# Binder variants at a helix and loop surface of MraZ

The target is MraZ, a bacterial transcriptional regulator. The site combines a helical stretch, carrying both nonpolar and charged side chains, with neighboring loops and strands rich in lysine and arginine. The binder is an 80-residue miniprotein that meets it with helix 2, helix 3 and the loop between them.

Target sequence: MFRGVHNLTVDAKGRIKVPTRHQVQIDSICAGQMVLSIHPDDPCLLLYPLKDWQALEEKVSALPSLNIHTKRLKRKLIGHATDCELDKAARILIPSALRDYANIGKKIILSGQGHNFELWDEDTWNEQLNNLEALSKKEEIPIEISQLSL

Starting binder: SIKSMKEYAKKLMKKFKDDPVLVRLLNRFVNFDPDDGDDVDDLLELVELLKENYKGKSKEIIEALKELKEYVKIVNKLNK

A model of the two together, with the target as the first chain:
């Protein structure tokens, strides 16, 4: 289970170094093989170990293609998926097309989401946190969330 | 020295070749390059995480990792 928020820097080649605390688990699960894609709804990228990606990809590919929500999901999530691998120094390359999608500058946020990561431009991350705070005040909390013992 | 740390890590990769996860992680020490922005503190963290991962599983690996940590400590002093 991947947890925590990390501030990282994109180098001149477009690479980021995966935080050391995650390297042991990533190599144990999938020998450093990862998948990057776009988030279908948010201006960020998704980063999965290959094994977790394949499980998600199988579920998504089984959805009926006539549904407009399914078509949108497949085009965004599957269509933009890019295999990547940790190099010998635990870096991954973020392709320029994906950096353009998420407006990735030099400073990024890598946020553990359990089975994957979200990867955000730092300024976009901070802006979206402020927006979520404002929106959450306008909306009722779903029963499933309010029943969690926090 | 950095050279000595890398040589020892290479020896460990040969010794423990039947553990491919360990070999991949030891290769991080071999490819350490401070001129490419690598930080010795990340290696200190990695060796501790490896020791925890192998706790109770292999005394031989734990002893090798303790020795590797001493090389990393020397590199840390020289880069400060």
């Amino acid at each position: 289970m991947f947890r925590g928020v990390h501030n990282l820097t994109v180098d001149a080649k477009g690479r980021i170094k995966v935080p050391t605390r995650h390297q042991v688990q990533i190599d144990s699960i999938c020998a450093g093989q990862m998948v990057l894609s776009i988030h279908p709804d948010d201006p960020c990228l998704l980063l999965y170990p290959l094994k977790d990606w394949q499980a998600l990809e199988e579920k998504v590919s089984a959805l009926p293609s006539l549904n407009i929500h399914t078509k949108r999901l497949k085009r965004k999530l599957i269509g933009h998926a890019t295999d990547c691998e940790l190099d010998k120094a635990a870096r991954i390359l973020i392709p320029s097309a994906l950096r353009d999608y998420a407006n990735i500058g030099k400073k990024i946020i890598l946020s553990g989401q359990g089975h994957n990561f979200e990867l955000w431009d730092e300024d976009t991350w901070n802006e979206q946190l402020n927006n979520l705070e404002a929106l959450s005040k306008k909306e009722e909390i779903p029963i499933e969330i309010s029943q969690l013992s926090l | 020295s950095i050279k000595s740390m890398k040589e020892y890590a290479k020896k460990l990769m040969k010794k423990f070749k039947d553990d491919p996860v360990l070999v991949r992680l030891l290769n991080r020490f071999v490819n350490f390059d401070p001129d490419d922005g690598d930080d010795v503190d990340d290696l200190l963290e990695l060796v501790e995480l490896l020791k925890e991962n192998y706790k109770g599983k292999s005394k031989e690996i734990i002893e090798a990792l303790k020795e590797l940590k001493e090389y990393v400590k020397i590199v840390n002093k020289l880069n400060k």

All structures here are computer models, and every effect on binding is predicted from them rather than measured. Each step mutates one binder residue in the best design so far.

## Helices 2 and 3 against the target's helical stretch

Step 1 is R28Q, in helix 2. Binder R28 forms a salt bridge with target D27, hydrogen-bonds to Q23 and rests against A89 and A90. Predicted binding is much weaker, and the starting design stays. The variant has no reliably modelled position on the target. Glutamine may be too small to span the gap between the target's helix and loop.

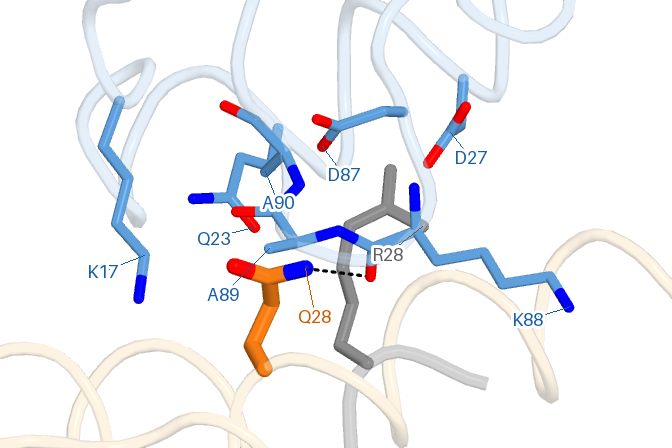
R28Q near target Q23, D27, A89 and A90, with the old side chain gray, the new one orange and target residues blue. The close-ups each come from a single predicted structure, whose polar contacts are dashed; the text counts only contacts that most of the models share.

Step 2 is R24E, a turn earlier on the same helix. Binder R24 lies against target D27 and A31, pairing with the charge of D27 and hydrogen-bonding to the A31 backbone. The result is far weaker predicted binding, with no trustworthy complex. Glutamate cannot donate that hydrogen bond and is probably repelled by D27.

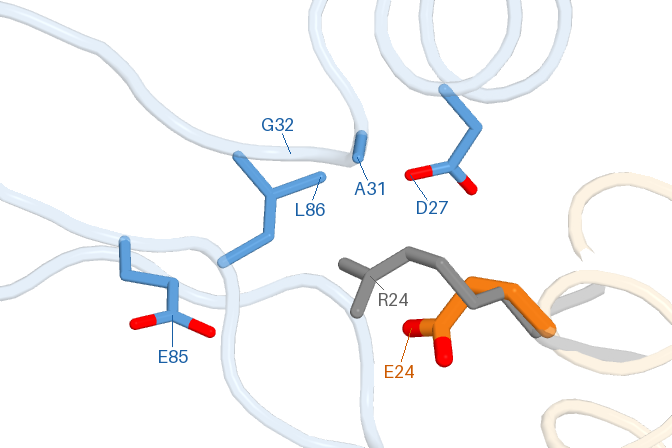
R24E beside target D27, A31 and E85.

Step 3 makes E45Y in helix 3, where the glutamate touches target T20. Predicted binding weakens sharply, so E45 remains. The binder's placement becomes uncertain. A ring may fit poorly here, or the negative charge may matter near target R21, although no salt bridge to it is modelled.

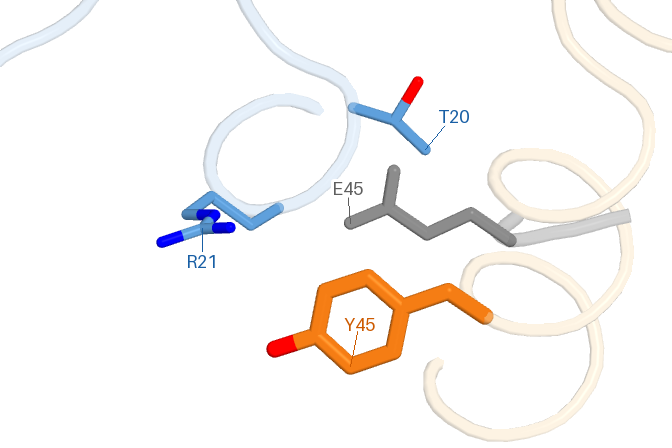
E45Y with target T20 and R21.

## Helix 2 between target D27 and K88

Step 4 is N27E, in helix 2, where the asparagine only grazes target K88. Predicted binding is stronger, and this becomes the best design so far. Binder E27 now rests against K88. The extra methylene probably helps it reach, and a negative charge suits a lysine neighbor, though the contact is not a salt bridge.

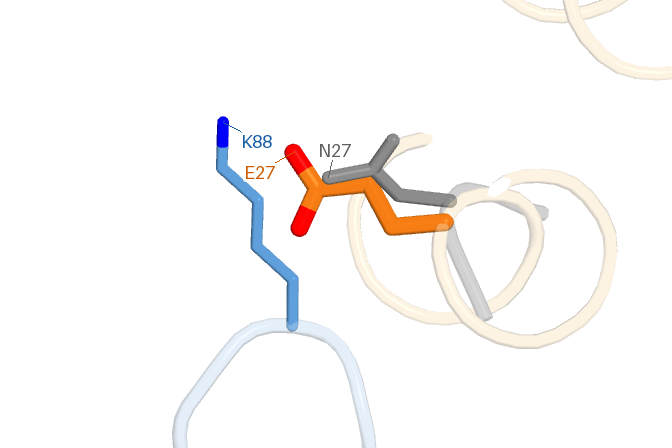
N27E next to target K88.

Step 5 tries R28T on the E27 design, replacing the arginine that links target Q23 and D27 to A89 and A90. Binding is predicted to be far weaker, and the mutation is dropped. No dependable arrangement emerges. Threonine likely falls short of these partners, and its branched side chain is also less comfortable in a helix.

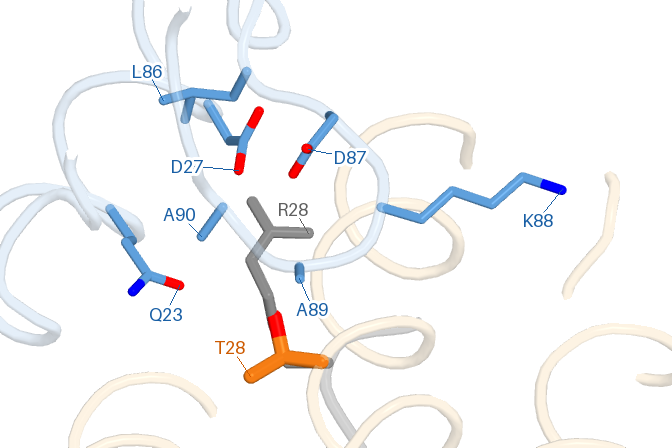
R28T among target Q23, D27, A89 and A90.

Step 6 is R24V. In the best design so far, binder R24 has a salt bridge to target E85 as well as its contacts with D27 and A31. Valine gives much weaker predicted binding and no clear binding geometry. It adds no negative charge, which suggests that losing arginine's interactions is costly even without repulsion.

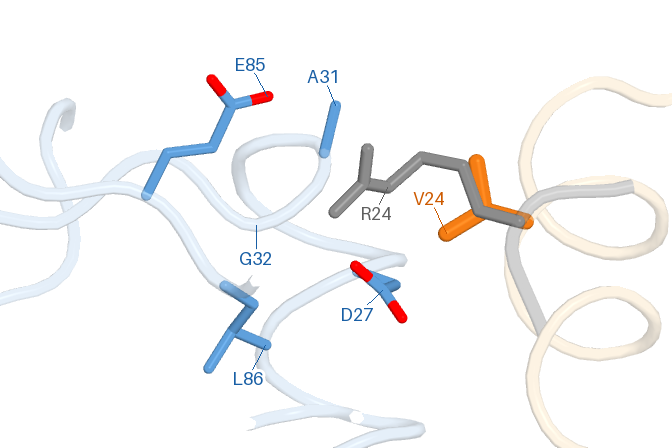
R24V facing target D27, A31 and E85.

## The binder loop and the basic strands

Step 7 makes D38V in the binder's loop, where the aspartate forms salt bridges with target K17 and R91. Predicted binding is weaker, so D38 is kept. Valine still touches K17, but the salt bridges are gone. Nonpolar contact seems a poor substitute for charge pairing on this basic patch.

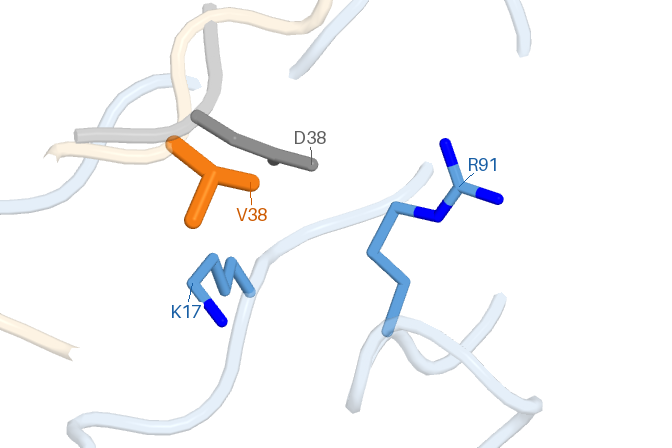
D38V with target K17 and R91.

## Around target V24 and D27

Step 8 is R24M, exchanging the arginine that engages target D27, A31 and E85 for a long, neutral side chain. Predicted binding is much weaker, and R24 stays. The complex is too uncertain to read contacts from. Length alone appears insufficient, since methionine has neither a positive charge nor a side-chain hydrogen-bond donor.

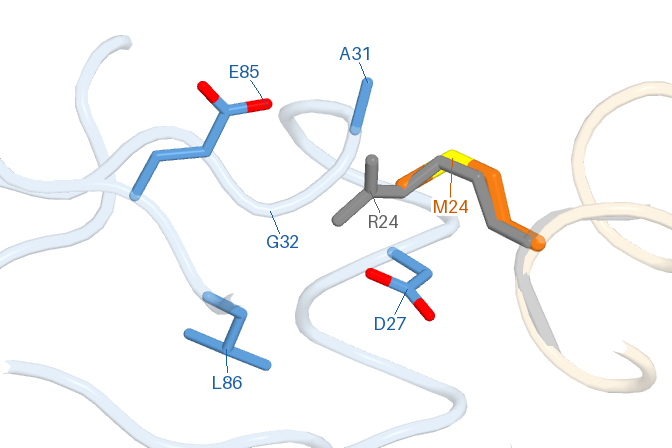
R24M near target D27, A31 and E85.

Step 9 is R28Y, exchanging the arginine that engages target Q23, D27, A89 and A90 for an aromatic side chain. Predicted binding is stronger, and Y28 is carried forward with E27. The tyrosine lies against target Q23, K88, A89 and A90 and hydrogen-bonds to D27, while binder L25 loses contact with Q23. A salt bridge is evidently optional here. What arginine and tyrosine share, and glutamine and threonine probably lack, is enough size to cover the loop while offering a polar tip to D27.

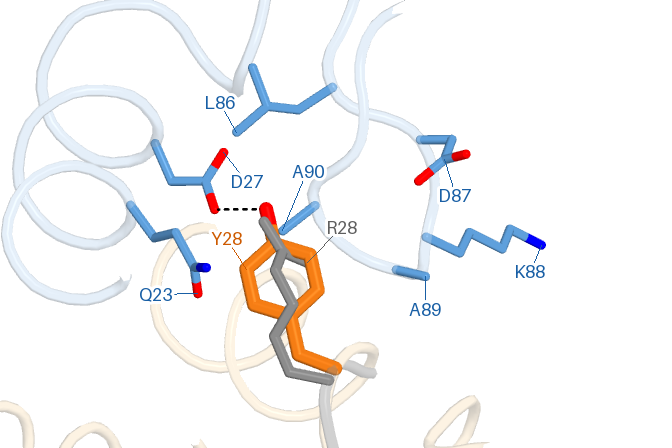
R28Y among target Q23, D27, K88, A89 and A90.

Step 10 makes the same substitution a turn away, R24Y. Binder R24 now hydrogen-bonds to the backbones of target A31 and L86 and pairs with D27 and E85. Predicted binding becomes far weaker, leaving the best design so far unchanged. The variant has no convincing placement. A rigid, neutral ring presumably cannot serve acidic side chains and backbone carbonyls together as arginine does.

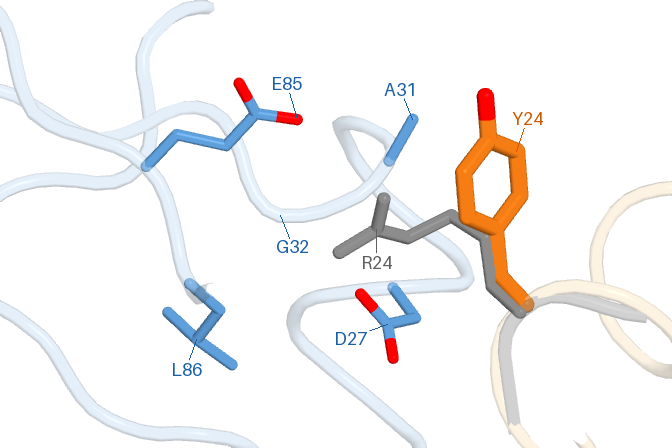
R24Y, laid onto the earlier design's pose, with target D27, A31, E85 and L86.

Step 11 is N53Y, in helix 3, where the asparagine makes only glancing contact with target V24. The outcome is stronger predicted binding, and Y53 joins E27 and Y28. The tyrosine settles against target V24 and S28. Elsewhere, binder L25 regains target Q23 and Y28 gains packing against D27, while binder L49 loses contact with V24. The larger side chain likely covers surface that asparagine could hardly reach.

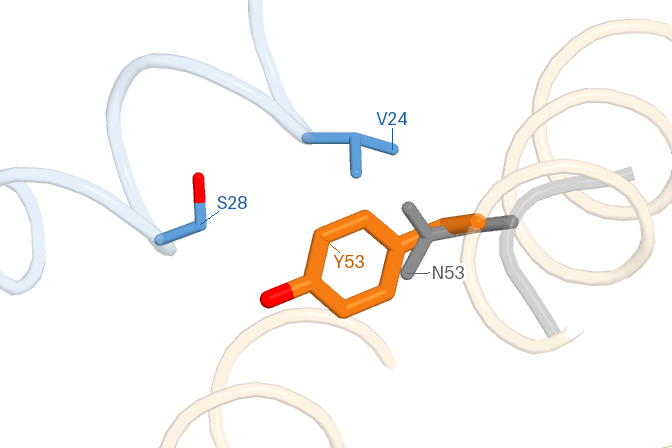
N53Y beside target V24 and S28.

Step 12 tries R24N on this new background, with the arginine still contacting target D27, A31, E85 and L86. Binding is predicted to be much weaker, so the arginine is retained. The model yields no reliable interface. Asparagine can donate hydrogen bonds, but it is uncharged and probably too short to reach these partners.

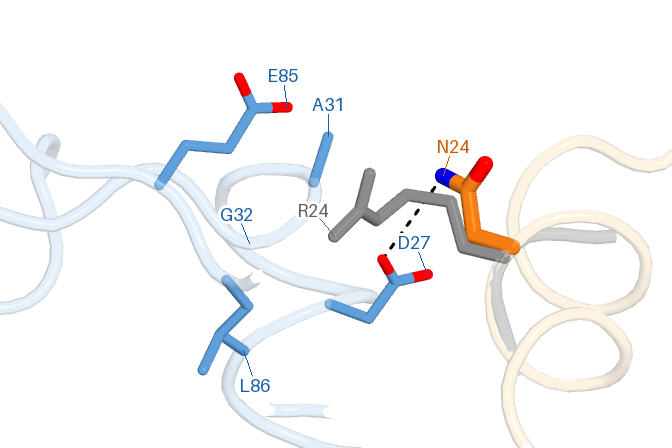
R24N with target D27, A31, E85 and L86.

## The contacts at target K88 and T20

Step 13 is E27D, which shortens the binder side chain lying against target K88 and preserves its charge. Predicted binding is far weaker, and E27 stays. The binder's position is poorly defined. Charge alone does not seem enough. Lost reach may contribute, but the similarly short asparagine is tolerated in the starting design, so the contacts do not explain the size of the drop.

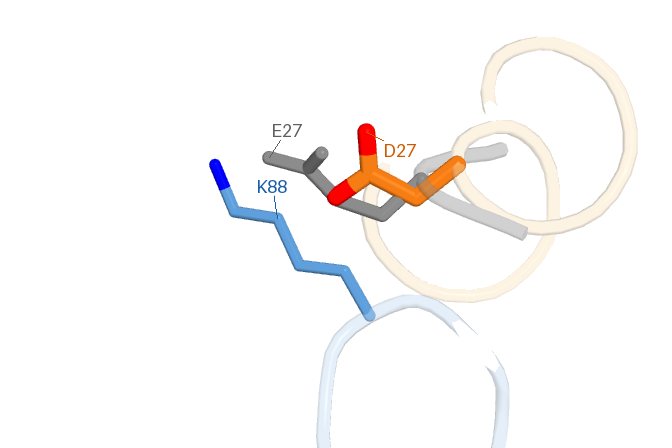
E27D next to target K88.

Step 14 makes L46A in helix 3, where the leucine sits against target T20. Much weaker predicted binding follows, and the mutation is set aside. There is no dependable complex to inspect. Alanine suits helices well, so the likelier cause is lost nonpolar bulk, either against T20 or within the binder.

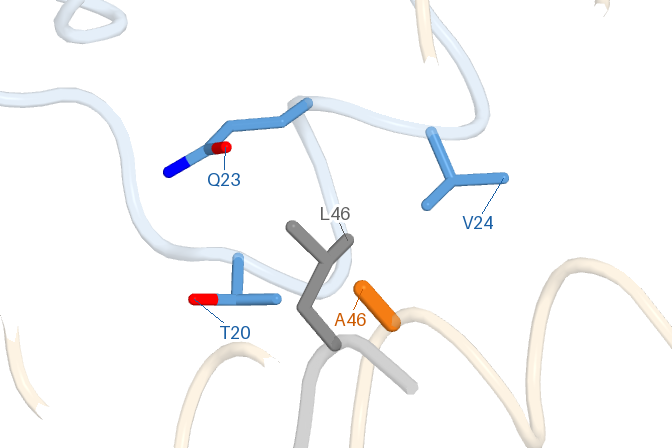
L46A near target T20, Q23 and V24.

Step 15 is E45R, reversing the charge of the adjacent binder residue, which also touches target T20. Predicted binding weakens greatly, so glutamate remains. The docking geometry is uncertain. With tyrosine also disfavored, an acid may be preferred near target R21, or both replacements may simply be too bulky. The T20 contact alone does not settle this.

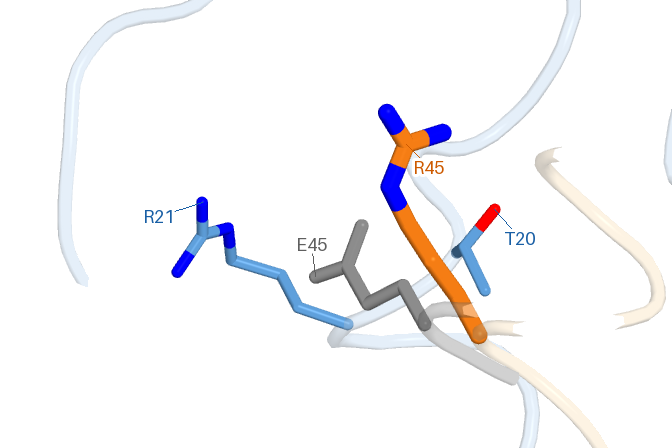
E45R with target T20 and R21.

Step 16 is E27K, reversing the charge of the helix 2 glutamate that touches target K88. Predicted binding is much weaker, and E27 is kept. No credible placement is found. Repulsion between the lysines is plausible, although the aspartate variant suggests that side-chain geometry matters too.

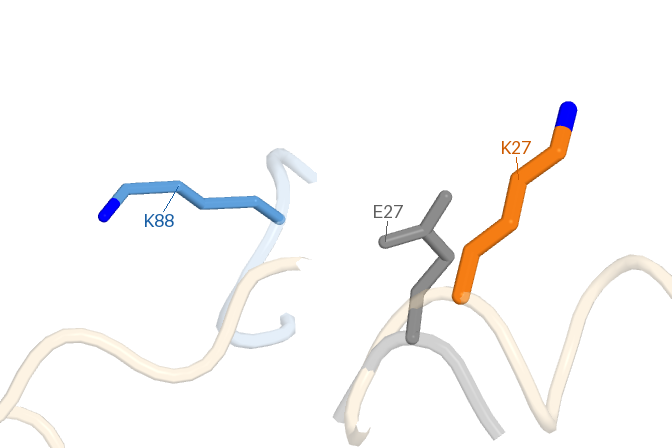
E27K facing target K88.

## The whole interface

The best design overall carries N27E, R28Y and N53Y. Its predicted binding is much stronger than that of the starting design, and its interface is modelled with confidence.

Final binder: SIKSMKEYAKKLMKKFKDDPVLVRLLEYFVNFDPDDGDDVDDLLELVELLKEYYKGKSKEIIEALKELKEYVKIVNKLNK

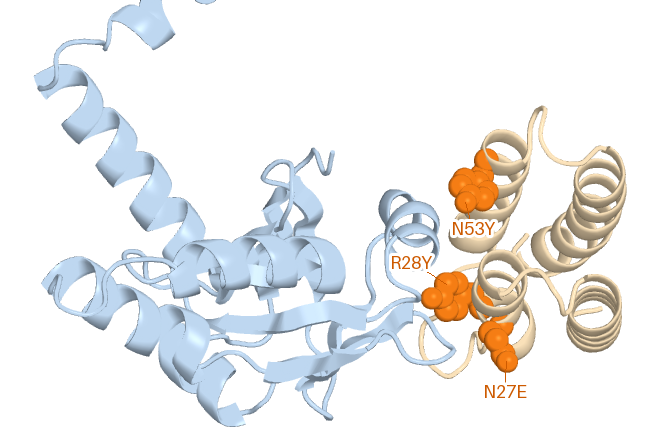
The final complex, with the target pale blue, the binder pale orange and the side chains changed by N27E, R28Y and N53Y as orange spheres.

The predictions favor a helix 2 that surrounds target D27. Binder position 24 calls for arginine, which pairs with target D27 and E85 and hydrogen-bonds to the A31 and L86 backbones. Position 28 favors a large side chain with a polar tip, tyrosine ahead of arginine, and position 27 favors glutamate against target K88. Binder V21, L25 and N31 add contacts but are untested.

On helix 3, the predictions favor glutamate at 45 and leucine at 46, which meet target T20 alongside the untested binder L49, and tyrosine at 53 over target V24 and S28. In the binder's loop, they favor aspartate at 38 facing target K17 and R91. Binder D36, also untested, pairs similarly with target R15 and R91.

The changes to avoid, by these predictions, are replacing R24, putting glutamine or threonine at 28, shortening E27 or reversing its charge, placing tyrosine or arginine at 45, trimming L46, and trading the charge of D38 for a nonpolar side chain.